# Shaping a minibinder against Hcp

Our target is Hcp, the tube protein of the type VI secretion system, here from a Planctomycetota bacterium. The site consists mostly of β-strands, which offer backbone hydrogen bonds and a mixture of aromatic, aliphatic and polar side chains.

Here is the target: MSDEIKQSWSVRFNSLARFLKAGDSVSDKCDILSFSHGMSAEAQVAGSPRRVHMYDVSVVRYCDAATPVLMRLCQTGESLPSVVIEMRAEKDGKELYRMAFEILNARVSRINPGGSSGSMDYRPIEDIGFTFEKLRVNVTHGEQNGSAELTPPSP

And here is our starting binder, 69 residues long: HPERYRVTISGESDLSSAEVTRVAPQELRVRLRRKDGSEYTRMLFFKDGTVREVLERAFINYRVRIERL

Predicted starting complex, target first:
């Protein structure tokens, strides 16, 4: 019986296969190093709708065979039906914690492959940003559960 | 006293700097400042590594100097 908490941090590019070329062999799920997002609301003026700023969601991961496909998606502006970022923690096969960001109708707004020859890992890393029509967030912690569905404000 | 960092961003970028606070073991608050003086905040969640390593990766496309405050 292990006392160790195991963590998994991943991204899945759903329906990525739609955009592959003949001969491509690409996994639609991979580990990630980090993810980020941000949103904020301005002080509300009485009688006016609340003004919300919602920024892209981003991930940092190692470049792999999906990188060229994601670069092409950035170039074309075509969207993925969803991109799912998931963090899970478990102990002894039992889930302790899960956070999931489901990014709906996700467009690759930027992709920045880069690398350093001084890195301990030989693989280059990349930063990928996604804009979206909708963001679903789910958090489970033990018996507690919360969720939200968020829509970026119209221009 | 939470760990804090300043990221100075040079070169051709719309960003000038970021102030970073480690608010939890795997979570950073990143307050970004644009060259026009506007600011915005992002939360950054990471699996492992030092905060310096995490920031270097997140800012891979920028020329940065990272300073512990």
């Amino acid at each position: 019986m292990s006392d160790e908490i195991k963590q998994s941090w991943s991204v899945r590019f759903n329906s990525l296969a739609r955009f592959l070329k003949a001969g491509d062999s690409v996994s639609d799920k991979c580990d990630i190093l980090s993810f980020s997002h941000g949103m904020s609301a301005e002080a509300q003026v009485a009688g006016s709708p609340r003004r919300v700023h919602m920024y892209d969601v981003s991930v940092v991961r190692y470049c792999d065979a999906a990188t060229p496909v994601l670069m092409r998606l950035c170039q074309t502006g075509e969207s993925l039906p969803s991109v799912v970022i998931e963090m899970r923690a478990e102990k002894d096969g039992k889930e302790l914690y899960r956070m999931a960001f489901e990014i709906l109708n996700a467009r690759v707004s930027r992709i920045n492959p880069g690398g350093s020859s001084g890195s301990m890992d030989y693989r280059p890393i990349e930063d990928i940003g996604f804009t979206f029509e909708k963001l679903r967030v789910n958090v489970t912690h033990g018996e507690q559960n919360g969720s939200a569905e968020l829509t970026p404000p119209s221009p | 006293h939470p760990e804090r960092y300043r990221v100075t961003i040079s070169g051709e970028s719309d960003l000038s700097s970021a102030e970073v606070t480690r608010v939890a073991p795997q979570e950073l608050r990143v307050r970004l400042r644009r060259k026009d003086g506007s600011e915005y905040t992002r939360m950054l969640f990471f699996k492992d590594g030092t905060v310096r390593e995490v920031l270097e990766r997140a800012f891979i496309n920028y020329r940065v100097r990272i300073e512990r405050l």

Every structure and effect on binding we discuss is a computed prediction, presumably a fair guess, and none has been measured.

At the start, the binder's fourth strand pairs with the target's backbone: binder M43 bonds to target H37, binder F45 to target F35, and binder K47, just past the strand, to target L33. Binder R57, I60 and N61, in the helix and the following loop, form a second patch around target L33, I125 and N112. We compare each variant with the current lead, initially this design.

## 1. I60Q

We begin with I60Q, in the loop after the helix, and the predicted effect is strongly negative. The isoleucine rests against target G114 and I125; with glutamine, the binder cannot be placed reliably. A polar amide is probably a poor substitute for branched hydrocarbon on this surface.

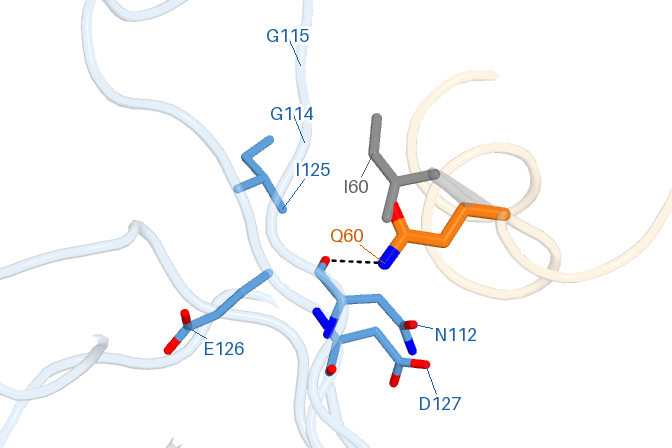
I60Q near target G114 and I125, with the old side chain in gray, the new one in orange and target residues in blue. Throughout, dashed lines are the polar contacts of just the one model drawn; only those that persist from model to model count as bonds in the text.

## 2. F46P

F46P, in the fourth strand, gives a large predicted loss. The phenylalanine lies against target S34, while the proline variant has no dependable binding arrangement. Proline lacks an amide hydrogen and restricts the backbone, so it may distort the pairing made by its neighbors, binder F45 and K47.

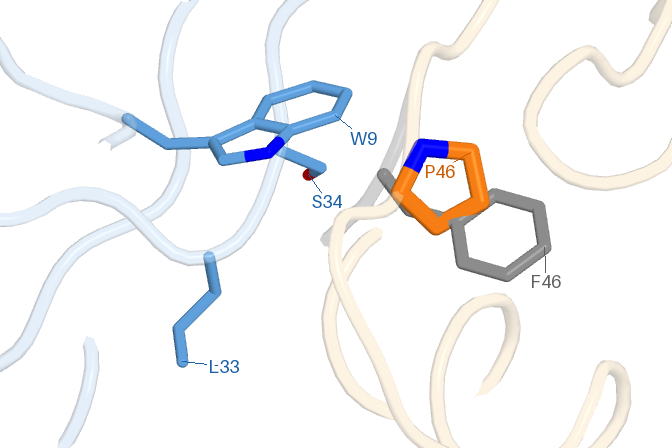
F46P laid onto the earlier design's pose, beside target W9, L33 and S34.

## 3. N61H

Back in the loop after the helix, N61H is predicted to be beneficial. The asparagine touches target N112 and hydrogen-bonds to it. Histidine stays against that residue and bonds to its backbone, while binder I60 loses contact with target G114. The ring may simply fit this spot better. This variant becomes the current lead.

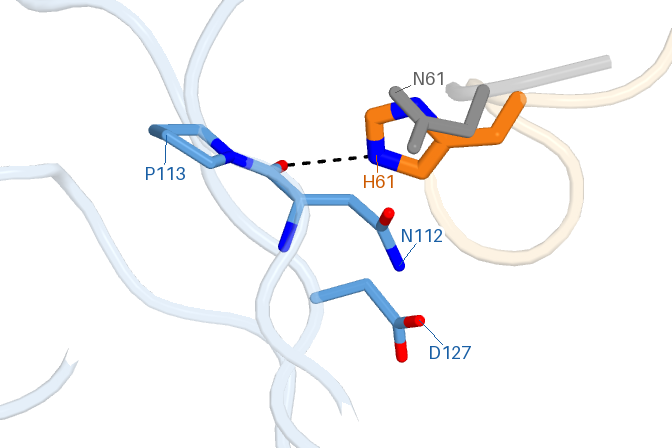
N61H with target N112, P113 and D127.

## 4. R57S

The helix mutation R57S is far inferior by the score. Arginine stretches across target L33 and I125, and with serine no convincing complex emerges. Arginine has a substantial hydrocarbon stem, and serine is presumably too short to cover the same ground.

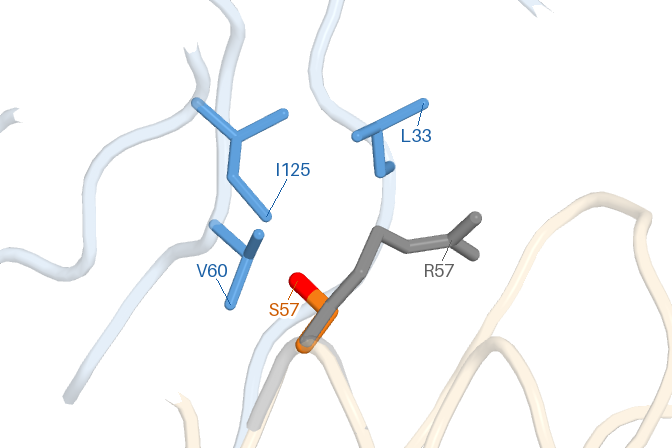
R57S superimposed on the earlier pose, with target L33, V60 and I125.

## 5. I60K

I60K is predicted to be strongly deleterious. In the current lead, this loop isoleucine contacts target G115 and I125; lysine leaves the binder's placement uncertain. Taken with the glutamine result, this suggests that the patch resists a polar tip, whether charged or neutral.

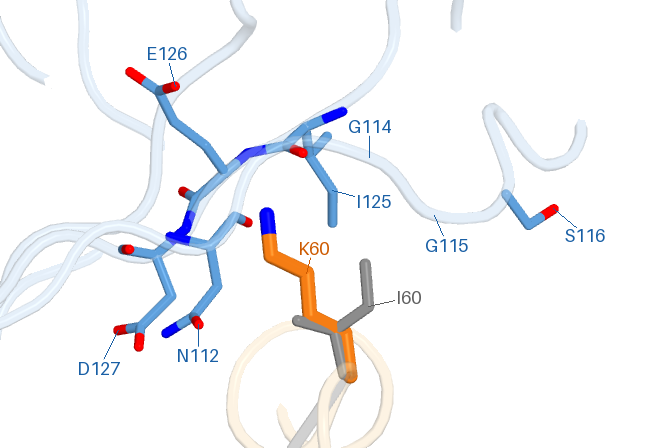
I60K laid onto the earlier pose, near target G115, I125 and D127.

## 6. R42E

With R42E we reverse a charge on the fourth strand, and the predicted loss is large. Arginine forms a salt bridge with target D56, hydrogen-bonds to target S36, S58 and the backbone of S36 and D56, and leans on target H37. The glutamate variant finds no reliable pose. Although it might suit nearby target R110, glutamate cannot donate those bonds and probably repels target D56.

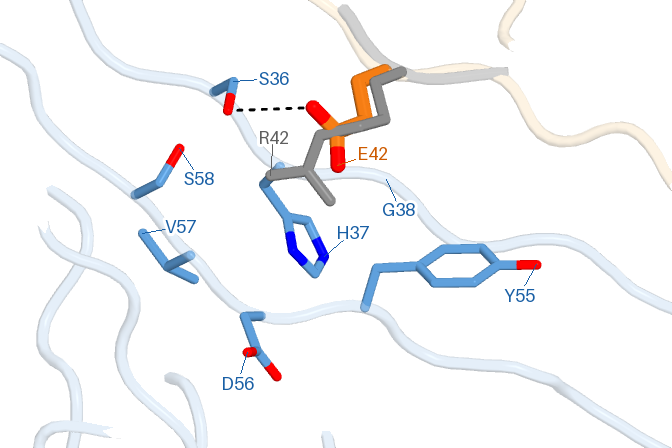
R42E among target S36, H37, D56 and S58.

## 7. H61Q

H61Q revisits the loop and brings a predicted gain. Glutamine still touches target N112, though without histidine's bond to the backbone, and binder I60 shifts from target G115 to G114. These contacts do not readily explain the improvement. We carry Q61 forward in the current lead.

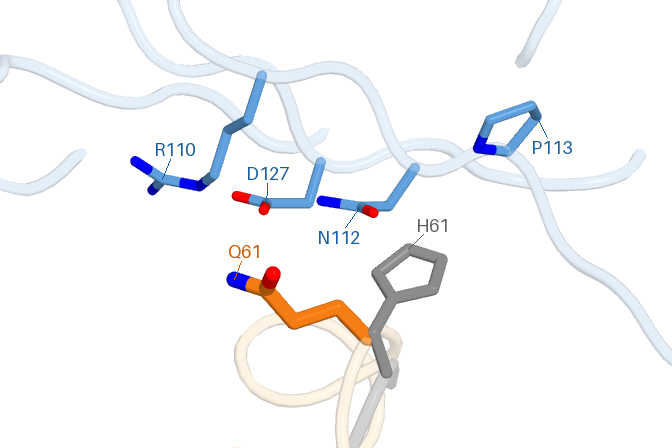
H61Q beside target R110, N112 and D127.

## 8. F45W+A58F

F45W+A58F changes the fourth strand and the helix together, and the predicted effect is positive. Tryptophan keeps phenylalanine's contacts with target W9 and F35, including the backbone pairing with F35, and extends to target S36, M99 and F101. In the helix, alanine only grazes target V60 and D127, whereas phenylalanine settles against target S36.

The surroundings adjust too. Binder M43 gains a backbone hydrogen bond to target S36 and binder Q26 picks up contact with target W9, while binder L44 and F46 ease away from target S36 and S34, respectively. The larger rings plausibly bury more surface, but we cannot divide the credit between them. Both join the current lead.

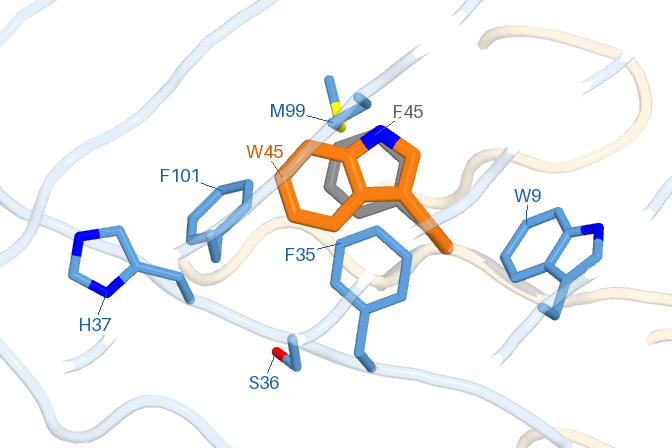
F45W with target W9, F35, M99 and F101.

## 9. R57L

For R57L, in the helix, we see a large predicted loss. Arginine now reaches the backbone of target S117 with a hydrogen bond, besides covering target L33 and I125. Leucine touches target V60 and I125 but gives up L33 and S117, and binder I60 loses target I125. Hydrophobicity alone seems insufficient; reach and a polar end may both matter.

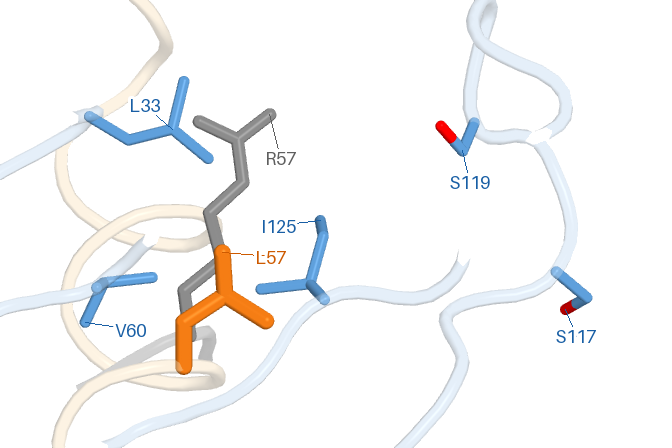
R57L near target L33, V60, S117 and I125.

## 10. M43D+F46L

Two fourth-strand mutations, M43D+F46L, are together predicted to be highly deleterious. The methionine bonds through its backbone to target S36 and H37, and the phenylalanine only brushes target W9, L33 and S34. The variant yields no trustworthy complex. Aspartate is a poor strand former and may unsettle the pairing, but neither mutation is tested alone.

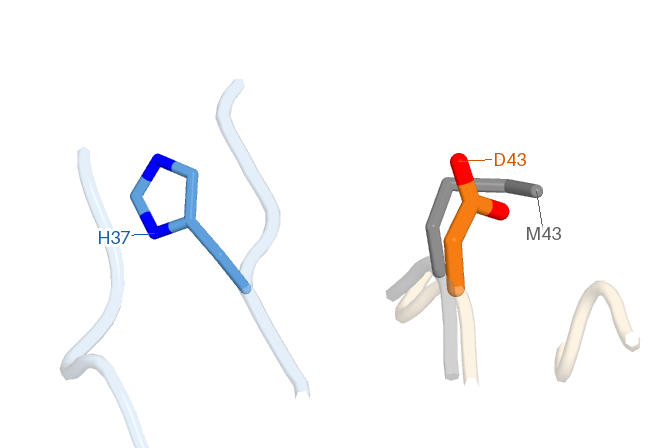
M43D overlaid on the earlier pose, next to target H37.

## 11. R34F

On the third strand, R34F is inferior by the score. Arginine makes only marginal contact with target Y55, and phenylalanine finds no lasting partner. Elsewhere, binder Q26 loses contact with target W9, and binder R42 with target H37, so the cost may be indirect.

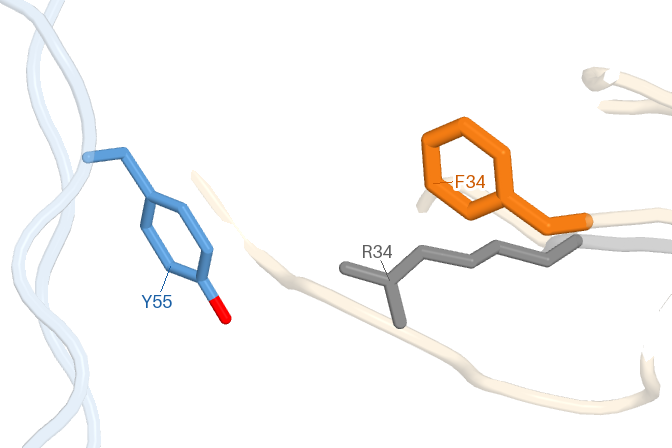
R34F beside target Y55.

## 12. R34Y+L44R

R34Y+L44R, on the third and fourth strands, has a strongly negative predicted effect. Tyrosine loses the faint contact with target Y55. The new arginine, replacing a leucine that hardly reaches the target, lies along target S34, F35 and S36 and hydrogen-bonds to target S34 and S58.

Meanwhile, binder R42 no longer rests against target S36 and H37. Perhaps a second arginine crowds the first, although the tyrosine could also be responsible. Added hydrogen bonds do not guarantee a predicted gain.

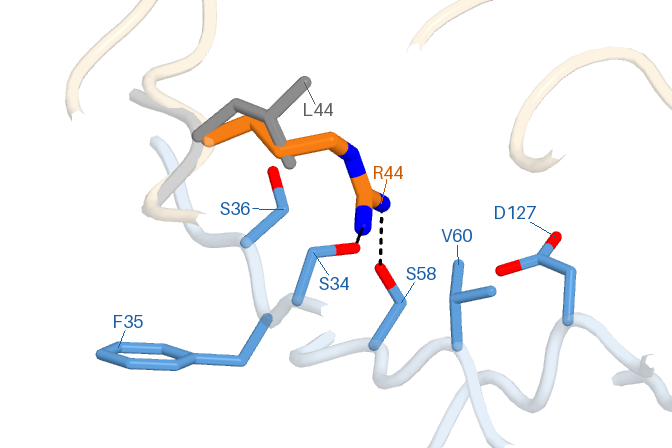
L44R with target S34, F35, S36 and S58.

## 13. K47W

Just beyond the fourth strand, K47W produces a large predicted loss. Lysine lies against target W9 and pairs its backbone with target L33. With tryptophan, the binder's position becomes uncertain, possibly because a broad, rigid ring cannot fit where the slender chain does.

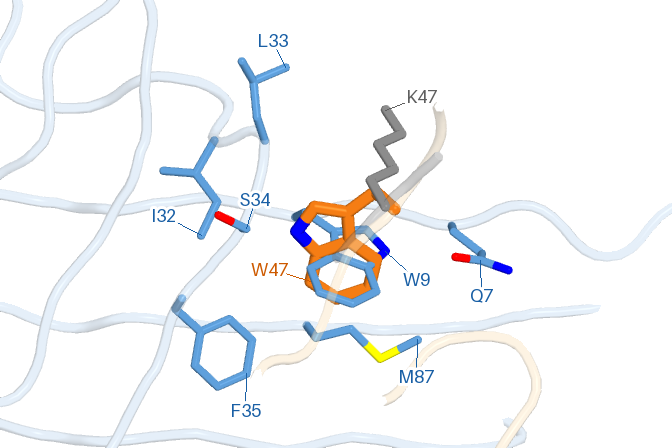
K47W placed on the earlier pose, near target Q7, W9 and L33.

## 14. R57Y+I60F

R57Y+I60F puts rings in the helix and the next loop, and is predicted to be deleterious. Tyrosine retains target L33 and I125 and adds V60, but loses the bond to target S117. Phenylalanine keeps isoleucine's contacts with target G115, I125 and D127 and adds N112 and E126. The missing bond or the extra bulk may outweigh the wider contact; we cannot separate the two mutations.

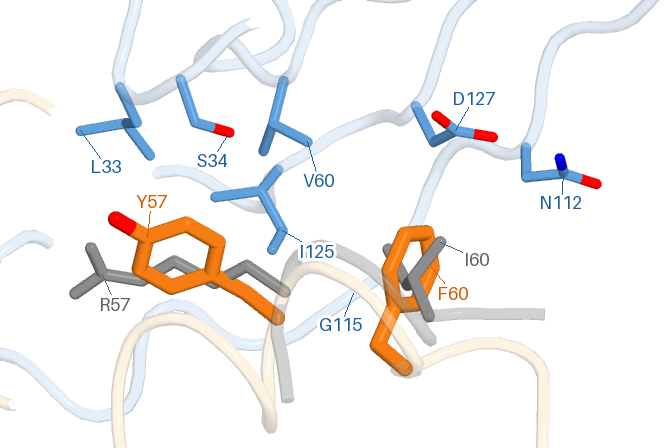
R57Y+I60F against target L33, V60, N112 and I125.

## 15. Q26M

Q26M, in another binder loop, proves far inferior by the score. Glutamine hydrogen-bonds to target Q7 and touches target W9. Methionine preserves only the W9 contact, and binder W45 loses target M99 and F101. The amide may help hold this end of the interface in position.

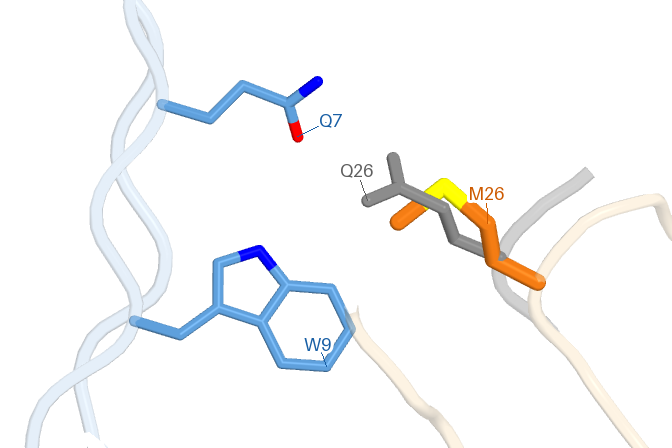
Q26M next to target Q7 and W9.

## 16. Q26V

At the same position, Q26V carries a large predicted loss. Valine holds neither target Q7 nor W9, and binder W45 withdraws from target S36, M99 and F101. Both nonpolar replacements thus disturb the tryptophan, which supports an anchoring role for glutamine's hydrogen bond.

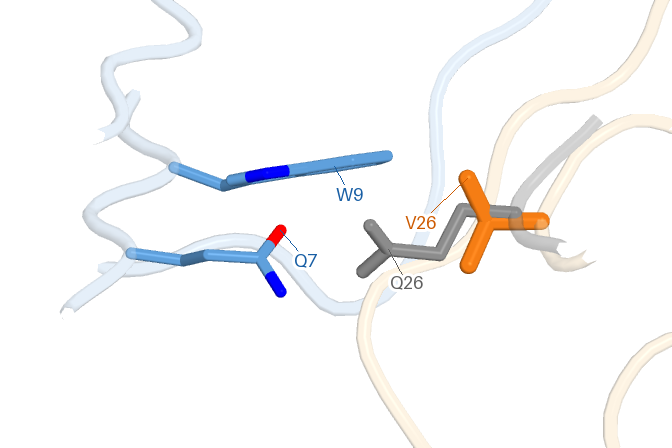
Q26V with target Q7 and W9.

## 17. R34Y

Now we have R34Y alone, and its predicted effect is negative. The glancing contact with target Y55 disappears. Binder L44 gains contact with target S36, but binder R42 again stops resting against target S36 and H37. That disturbance therefore does not require L44R, although the larger loss in variant 12 suggests that L44R adds its own cost.

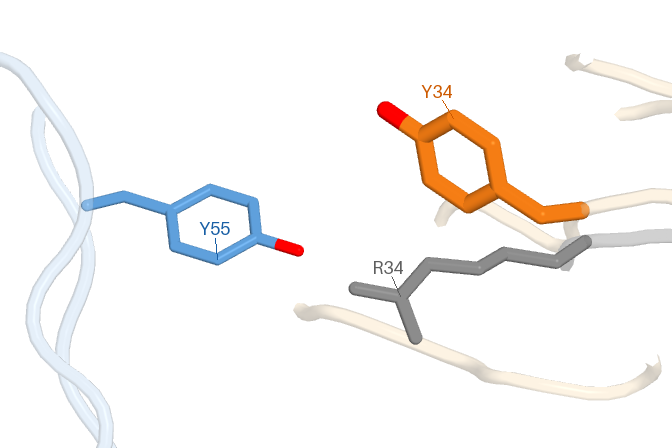
R34Y near target Y55.

## 18. W45R

W45R, in the fourth strand, is predicted to be severely deleterious. Tryptophan sits among target W9, F35, S36, M99 and F101, whereas the arginine variant has no credible docked arrangement. This largely hydrophobic pocket probably accommodates a ring much more readily than a charge.

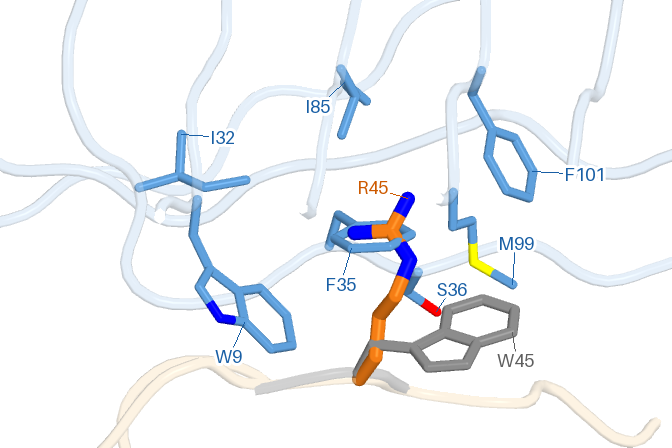
W45R superimposed on the earlier pose, among target W9, F35, M99 and F101.

## 19. K47R

The loop mutation K47R is predicted to be roughly neutral. Arginine keeps lysine's contact with target W9 and its backbone bond to target L33, and also leans against L33. Either long, flexible, positive side chain seems acceptable here. The current lead keeps its lysine.

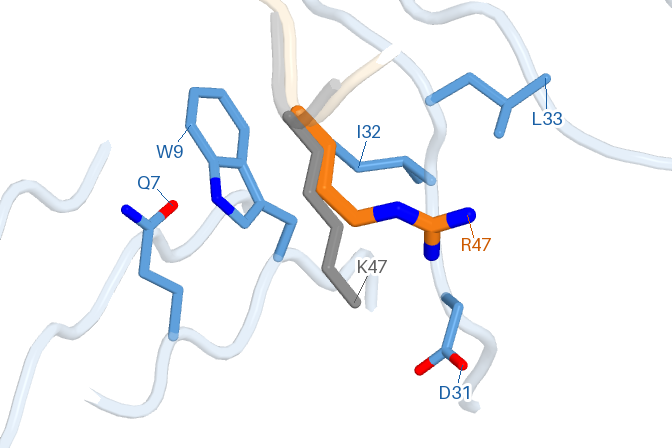
K47R beside target W9, I32 and L33.

## What this target wants from a binder

Our best design is variant 8, which differs from the start by F45W+A58F+N61Q. It is far superior to the start by the score, and its interface is predicted with confidence.

Its sequence is: HPERYRVTISGESDLSSAEVTRVAPQELRVRLRRKDGSEYTRMLWFKDGTVREVLERFFIQYRVRIERL

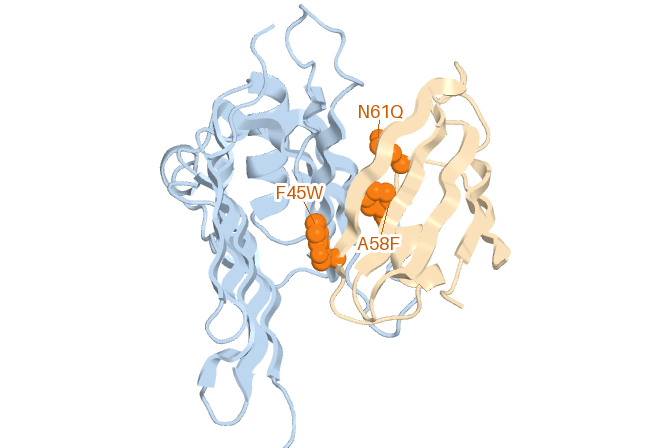
The final complex, with the target in pale blue, the binder in pale orange and the side chains that differ from the start as orange spheres.

The predictions favor a binder that pairs its backbone with target L33, F35 and H37. Along that strand, they favor a large aromatic at binder position 45, facing target W9, F35, M99 and F101, and arginine at 42 for the polar cluster of target S36, D56 and S58. Nearby, they prefer glutamine at binder position 26, bonded to target Q7, and lysine or arginine at 47.

In the second patch, they favor binder R57, with its stem across target L33 and I125 and a bond to target S117, and a compact, nonpolar isoleucine at binder position 60. Glutamine is the best residue tried at 61, and in the final model it hydrogen-bonds to target N112. Binder F58 is supported only as a partner of W45.

The predictions argue against proline in the pairing strand, a negative charge at binder position 42, arginine at 45, polar tips at 60, nonpolar replacements at 26, shorter side chains at 57, and aromatic rings at 34 or 47. Extra contact appears to be worth little when it disturbs the interactions already holding the modelled interface together.